A helix with exposed leucine and isoleucine side chains poses a particular problem for an antibody: the loops must cover a greasy surface closely while accommodating the polar backbone and charged groups around it. The target here, a DUF1659 domain-containing protein from Bacillaceae, presented such a helix, bordered by strands and loops.

Target sequence: MAQTILIDRQLRLVYDLGLNKEGKQVFKSKTYSNVKPAADSDQLMAAALILSGLQQYPLFAAERLDVNEIQN

Starting antibody Fv: VH: QVQLVQSGAEMKKPGSSVKVSCKASGGTLTYYLVDWVRQAPGQGLEWMGGIFALLDETKYAEKFQGRLTITADRATNTAYMELSSLRFEDTAIYYCARGLDDPEAYRIAGYWGQGTLVTVSS VL: DIVMTQSPLSLPVTPGEPASISCRSNQSLLYNGRLNFLNWYLQRPGQSPQVLIYFASNRAPGVPDRFSGSGSGTDFTLKISRVEAEDVGVYYCMQNLRAPYTFGPGTKVDIK

A model of the two together, with the target as the first chain:
């Protein structure tokens, strides 16, 4: 019976840089790997709030990225 | 309750450096923002920078970029600031502060050290 | 940078009477339609700053309920319902929405 095993959890923050000279929306992201697998949504959001507060640009999104391996 | 204890007052000459410590007891610094704020004699409060020790992420106010370094040692539960190329106008009380306990408030400077007077004179 | 202003800069008070301090920012401090990153601090003579109010209206632990905060966006108010002698000091509003974090110029509250 195949199983999925969490092998990495990442926190990705996406910042809104606004429009460039051509009028196109520009975003910038930063990803933090090795986030503790047991971290709940409150802990992840707390980290995201701290990290985004250290930036000049408004936070557009905070994303949790899970990398799972499929094993037998 | 968390308490922050800072290192003692410093007398420094222009051009030298100062390193101020901020040791926490009764709670960890690791999951919180730690800010450094200074106050020149008779003046208001000025944010210098901060550190998120868990991910070793720092930010400095532009006027201190290049001469301010903020670090944290998670094993000793201590944050540090080091300000180099000291000038007379760097004479101030330097405070550290840690976030409040509510997860949404981890970056709200709520627990403050007692302050460290740094005097820069010839 | 987000610029913070306060009024009045000096506020003589009589114990037992109410007091009110205004704070304005040149940019909205409202995050995600929900949280205002506006905090109030009291610095008593010779002491470190003490947080009174965070997120515009939340009293910090141990802060008496005579202190209250209100406002949203760019305009905020700190009220003291009945001033006591221990309330003397300098009151600062502070934004921590985005770095660099900035304080208002302070309002010195003193007994007249």
């Amino acid at each position: 019976m195949a199983q999925t095993i969490l092998i990495d959890r990442q926190l990705r923050l996406v910042y809104d840089l606004g429009l460039n000279k051509e009028g196109k929306q520009v975003f910038k992201s930063k990803t933090y790997s090795n986030v503790k697998p047991a971290a709940d949504s409150d802990q992840l959001m707390a980290a995201a709030l701290i990290l985004s507060g250290l930036q000049q640009y408004p936070l557009f999104a905070a994303e949790r990225l899970d990398v799972n391996e499929i094993q037998n | 309750q968390v308490q922050l204890v800072q290192s003692g007052a410093e007398m420094k000459k222009p051009g030298s450096s100062v390193k101020v410590s901020c040791k926490a007891s009764g709670g960890t610094l690791t999951y919180y923002l730690v800010d450094w704020v200074r106050q020149a004699p008779g003046q208001g409060l000025e944010w210098m920078g901060g550190i998120f020790a868990l991910l070793d992420e720092t930010k400095y106010a532009e006027k201190f970029q290049g001469r301010l370094t903020i670090t944290a040692d998670r094993a000793t539960n201590t944050a540090y600031m080091e300000l180099s190329s000291l000038r007379f106008e760097d004479t101030a009380i330097y405070y550290c502060a840690r976030g409040l306990d509510d997860p949404e408030a981890y970056r709200i400077a709520g627990y403050w050290g007692q302050g460290t007077l740094v005097t820069v004179s010839s | 940078d987000i610029v913070m202003t306060q009024s009045p800069l000096s506020l003589p008070v009589t114990p037992g009477e109410p007091a009110s301090i205004s704070c304005r920012s040149n940019q909205s401090l409202l995050y995600n339609g929900r949280l205002n990153f506006l905090n109030w601090y009291l610095q008593r003579p010779g002491q470190s700053p003490q947080v009174l109010i965070y997120f515009a209206s939340n009293r910090a632990p141990g802060v008496p309920d005579r202190f209250s905060g209100s406002g949203s966006g760019t305009d905020f108010t700190l009220k003291i319902s009945r001033v006591e002698a221990e309330d003397v000091g300098v009151y600062y509003c502070m934004q921590n929405l985005r770095a660099p974090y900035t304080f208002g110029p302070g309002t010195k509250v003193d007994i007249k």

All structures and effects described here were predicted by a model, and none was tested experimentally. Numbering runs sequentially along each chain, not by an antibody scheme. Antibody residues are marked heavy or light, and unmarked residues belong to the target.

At the start, heavy Leu33, Phe52, Leu55 and Tyr106 gathered around Ile50 and Leu51 on the helix, heavy Glu57 paired with Lys30, and light CDR3 met the helix end near Gly53. Each mutant was compared with the parent sequence, meaning the best design up to that point.

Heavy F52R + light R98Q ranked lower. Heavy Phe52 had rested against Ala47, Ile50 and Leu51, while light Arg98 had hydrogen-bonded to the Gln56 backbone. The mutant could not be placed reliably, so its contacts were unknown. Burying a charge in that nonpolar patch would probably be costly, though either edit could have been responsible.

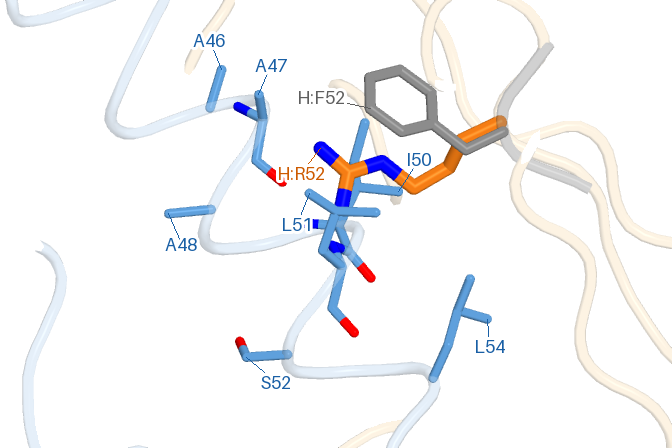
Heavy F52R overlaid on the parent pose near Ala47, Ile50 and Leu51, with the old side chain gray, the new one orange and the target blue. In every panel, a dashed line is a polar contact in that particular model; the discussion ignores those that don't recur across predictions.

Heavy L55W + Y106Q increased predicted affinity and became the parent sequence. Heavy Trp55 kept the leucine's contacts with Tyr32 and Leu51, reached Val35 and Ala47, and hydrogen-bonded to the Ser33 backbone. An indole offers both a broad nonpolar face and an NH donor, which plausibly suited this junction of helix, strand and loop. Heavy Gln106 retained Ile50 but gave up Ala46, and light Arg98 lost its hydrogen bond and its contact with Tyr57. The tryptophan was the likelier source of the gain, but was not tested alone.

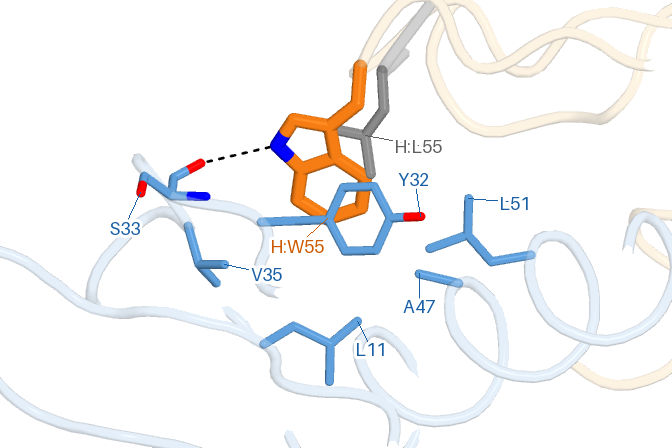
Heavy L55W among Leu11, Tyr32, Ser33, Val35, Ala47 and Leu51.

For heavy Y32D + F52D, the predicted effect was strongly negative. Heavy Tyr32 had only grazed Ile50, whereas heavy Phe52 had covered the nonpolar face of the helix. No dependable complex emerged. A carboxylate is expensive to strip of water, and that face offered no obvious partner to compensate.

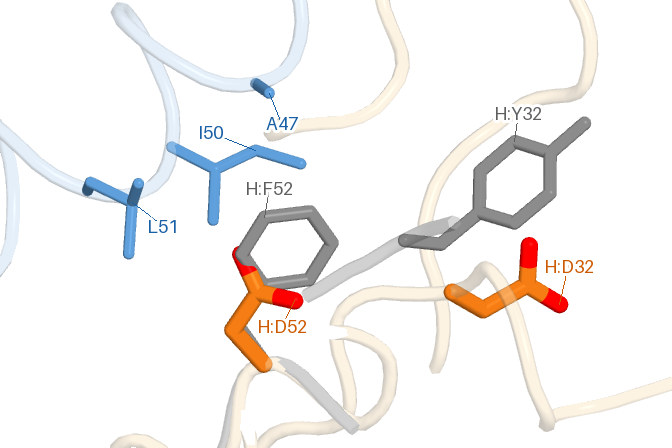
Heavy Y32D + F52D overlaid on the parent pose beside Ala47, Ile50 and Leu51.

Heavy F52W + light Y101N ranked far lower. The heavy edit enlarged the ring facing Ala47, Ile50 and Leu51, and the light edit removed a ring that had touched Gly53 and hydrogen-bonded to its backbone. The binding arrangement became uncertain. Crowding by the indole, lost coverage of the helix end, or both might explain this.

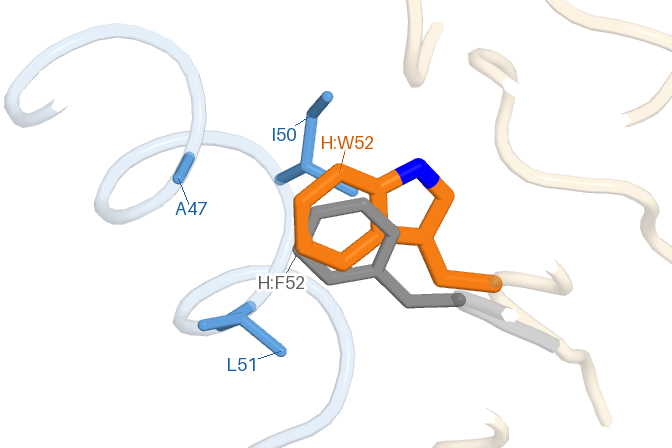
Heavy F52W with Ala47, Ile50 and Leu51.

Predicted affinity fell sharply with heavy L33R + E104L. Heavy Leu33 had lain against Ile50 and Leu54, while heavy Glu104 had only brushed Leu49. The model found no convincing placement for this mutant. Putting a long, charged side chain against aliphatic residues seemed the more disruptive change.

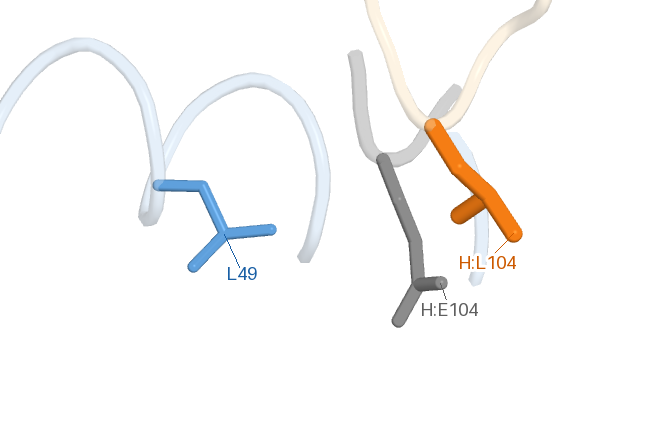
Heavy E104L overlaid on the parent pose next to Leu49.

Heavy L33G + L100G also had a large negative predicted effect. The first edit deleted the side chain covering Ile50 and Leu54; the second removed one with no consistent target contact. The complex was again poorly defined. The glycines may have left cavities or loosened the loops, since even a residue that misses the target can support those that reach it.

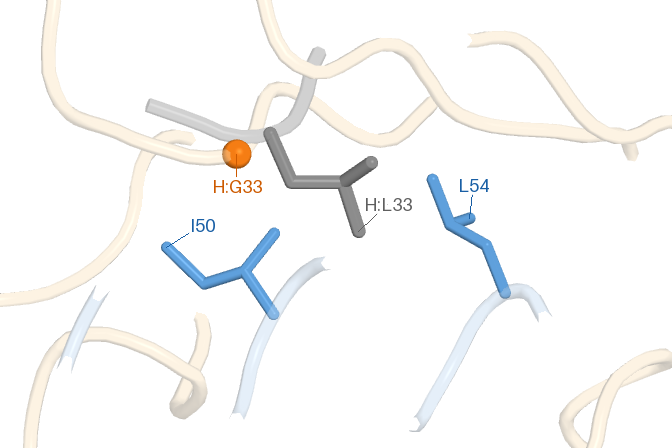
Heavy L33G beside Ile50 and Leu54.

Heavy Y32K + Q106H left the ranking essentially unchanged, and the parent sequence was kept. Heavy Lys32 grazed Ile50 as the tyrosine had, suggesting a peripheral position where a charge could stay in water. Heavy His106 added Ala46 to the existing Ile50 contact, without any net benefit.

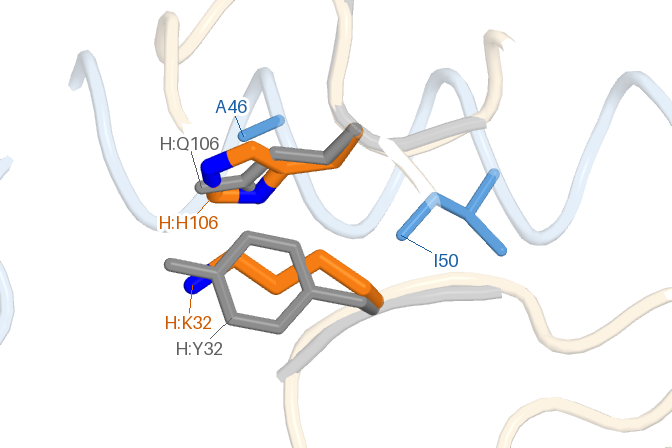
Heavy Y32K + Q106H near Ala46 and Ile50.

With heavy P103A + R107L, predicted affinity decreased greatly. Heavy Pro103 had made only glancing contact with Asp42 and Ala46. Heavy Arg107 had lain along Leu49, Ile50 and Gly53 and hydrogen-bonded to the Leu49 backbone, a bond that a leucine side chain cannot make. With no reliable structure for the mutant, loss of that anchor could not be separated from a change in loop shape.

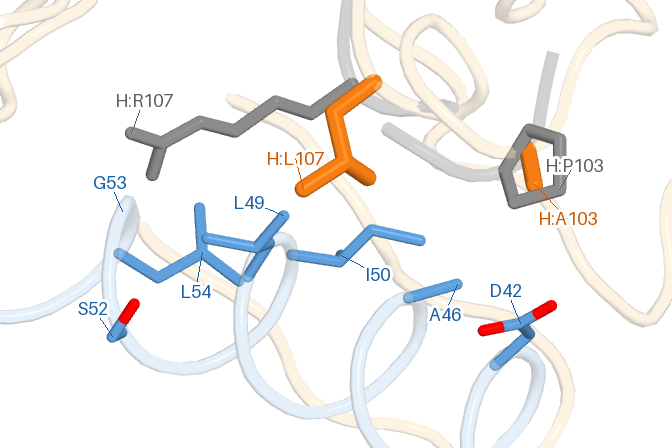
Heavy P103A + R107L overlaid on the parent pose along Asp42, Ala46, Leu49, Ile50 and Gly53.

Heavy E57M + Q106Y ranked below the parent sequence. Heavy Met57 kept Leu51 but lost the glutamate's salt bridge to Lys30 and its contact with Tyr32, and heavy Trp55 lost its hydrogen bond to Ser33. The restored heavy Tyr106 regained Ala46. The pattern suggested that polar pairing at the strand edge was worth more than extra nonpolar surface.

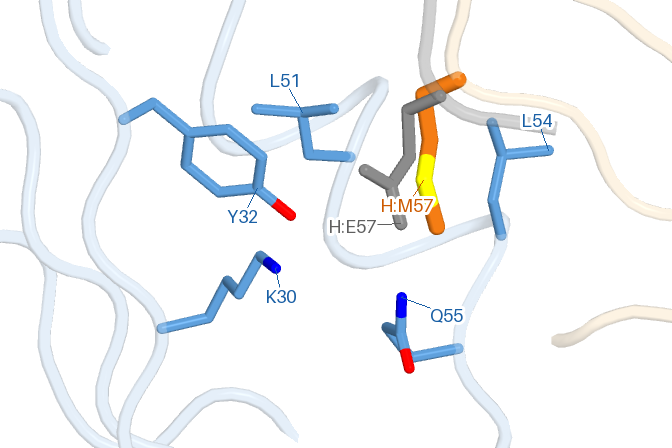
Heavy E57M near Lys30, Tyr32 and Leu51.

The predicted effect of heavy Y32M + light Y101H was neutral, so neither edit was retained. Heavy Met32 remained at the fringe of Ile50. Light His101 preserved the hydrogen bond to the Gly53 backbone, though it no longer nestled against that residue. Nearby, light Ala99 switched its backbone hydrogen bond from Gly53 to Gln55 and light Arg98 regained Tyr57, so the loop appeared able to adjust.

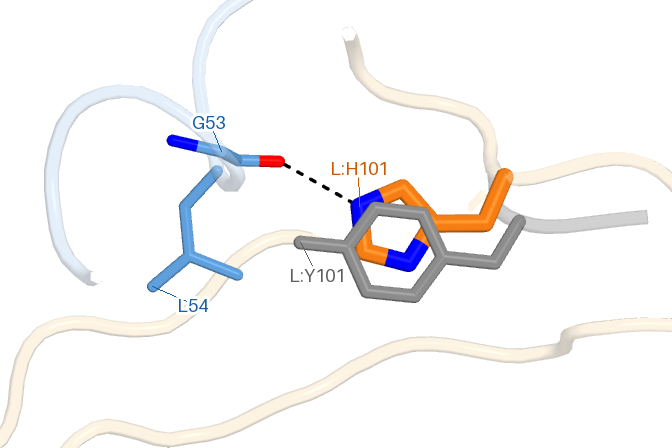
Light Y101H beside Gly53 and Leu54.

Heavy P103Y + light Y101F ranked higher, and both edits were carried forward. Where the proline had hardly reached the helix, heavy Tyr103 lay against Asp42, Gln43 and Ala46. A tyrosine can cover a small alanine while leaving its hydroxyl among polar neighbors, which may explain the gain. Light Phe101 stayed against Gly53 without the hydrogen bond, showing that this bond was dispensable in this combination.

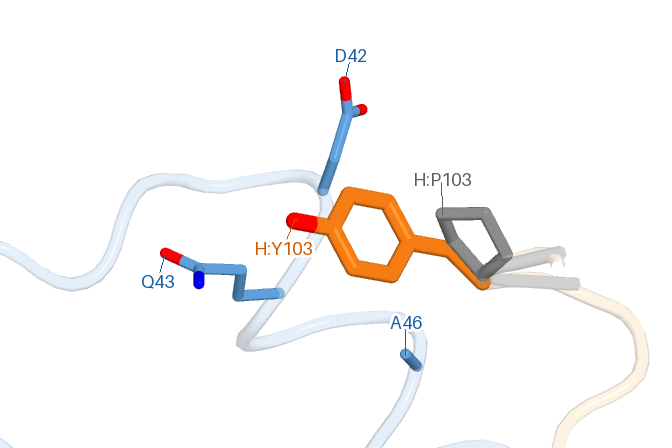
Heavy P103Y with Asp42, Gln43 and Ala46.

Heavy A109P + light F37W had a positive predicted effect and gave a new parent sequence. Heavy position 109 made no lasting target contact before or after, and light Trp37 only just reached Leu49, which the phenylalanine had missed. Light Phe101 gained Leu54, while heavy Arg107 traded side-chain contact with Leu49 for Gly53. These small shifts did not clearly explain the result; loop stiffening or better support between the chains was possible.

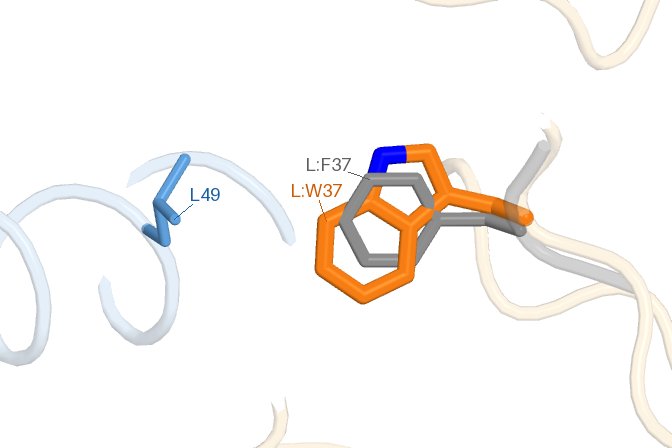
Light F37W near Leu49.

Predicted affinity decreased with heavy Q106F + light L97H. Heavy Phe106 touched Ala46 as well as Ile50, and heavy Tyr103 shifted from Gln43 to Met45. Light His97 skimmed Gly53 as the leucine had, and light Arg98 recovered its hydrogen bond to Gln56. The contacts gave no clear cause, but they illustrated that a busier interface need not rank higher.

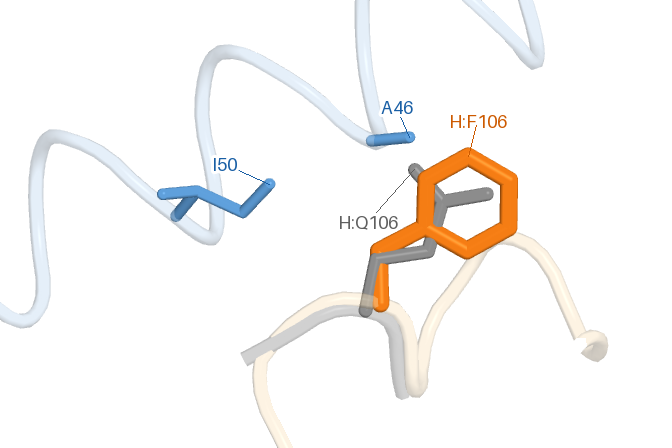
Heavy Q106F beside Ala46 and Ile50.

Heavy F52L + light G33N ranked level with the parent sequence and was set aside. Heavy Leu52 held Ile50 and Leu51 but fell short of Ala47, and heavy Trp55 lost Val35. Light position 33 remained without a regular target contact. This suggested that heavy position 52 needed a suitably sized nonpolar group, not necessarily an aromatic one.

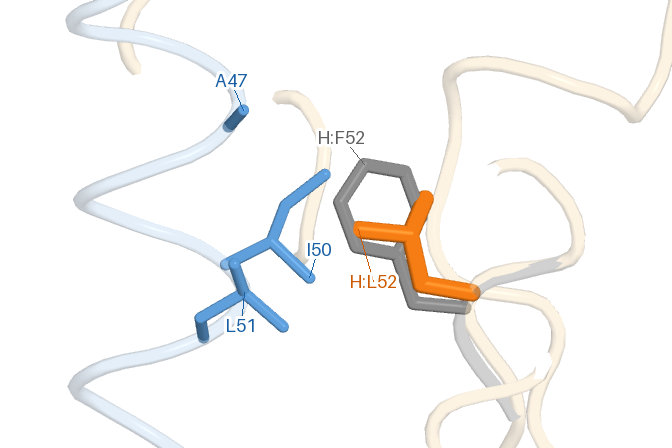
Heavy F52L with Ala47, Ile50 and Leu51.

Heavy Q106M + light R98Y made no appreciable difference to predicted affinity and was not adopted. Heavy Met106 touched Ile50 as the glutamine had, and light Tyr98 extended the arginine's contact with Gln56 to Tyr57. Heavy Arg107 regained Leu49 and hydrogen-bonded to Ser52. Both edited positions seemed to tolerate quite different chemistry.

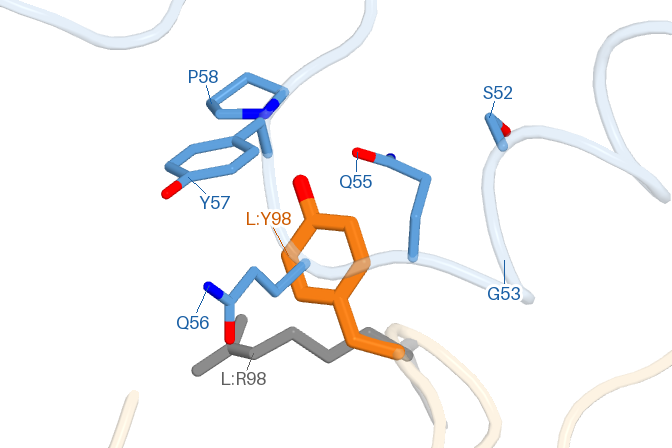
Light R98Y near Gln55, Gln56 and Tyr57.

The best design combined heavy L55W + P103Y + Y106Q + A109P with light F37W + Y101F, and ranked far above the starting antibody.

Final sequence: VH: QVQLVQSGAEMKKPGSSVKVSCKASGGTLTYYLVDWVRQAPGQGLEWMGGIFALWDETKYAEKFQGRLTITADRATNTAYMELSSLRFEDTAIYYCARGLDDYEAQRIPGYWGQGTLVTVSS VL: DIVMTQSPLSLPVTPGEPASISCRSNQSLLYNGRLNWLNWYLQRPGQSPQVLIYFASNRAPGVPDRFSGSGSGTDFTLKISRVEAEDVGVYYCMQNLRAPFTFGPGTKVDIK

In its confidently modelled interface, heavy Trp55 also reached Leu11, heavy Glu104 rested against Leu49, and heavy Tyr31 hydrogen-bonded to Lys36.

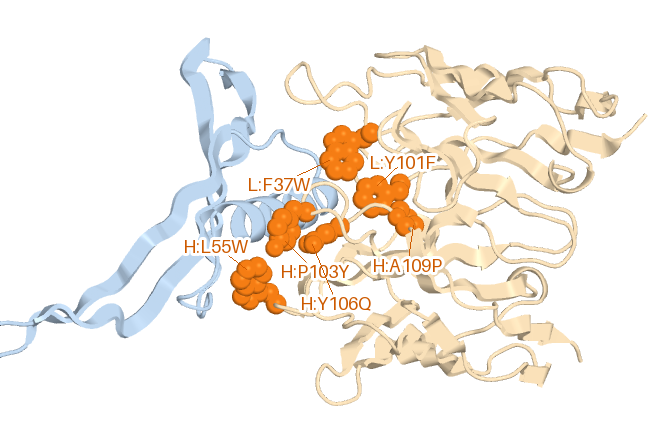
The final complex, with the target pale blue, the antibody pale orange and the side chains that differ from the start as orange spheres.

Overall, the predictions favored nonpolar cover for Ile50, Leu51 and Leu54, supplied by leucine at heavy 33 and phenylalanine or leucine at heavy 52. Around this core, they favored tryptophan at heavy 55 between helix and strand, tyrosine at heavy 103 over Ala46, and a ring at light 101 beside Gly53. The polar partners worth keeping appeared to be heavy Glu57 for Lys30 and heavy Arg107 for the Leu49 backbone. Heavy 32 was permissive, and reaching Ala46 from heavy 106 brought no evident advantage. The changes to avoid were charge at heavy 33 or 52, glycine at heavy 33, possibly extra bulk at heavy 52, and nonpolar replacements for those polar partners. Because edits always came in pairs, each of these preferences remained an inference.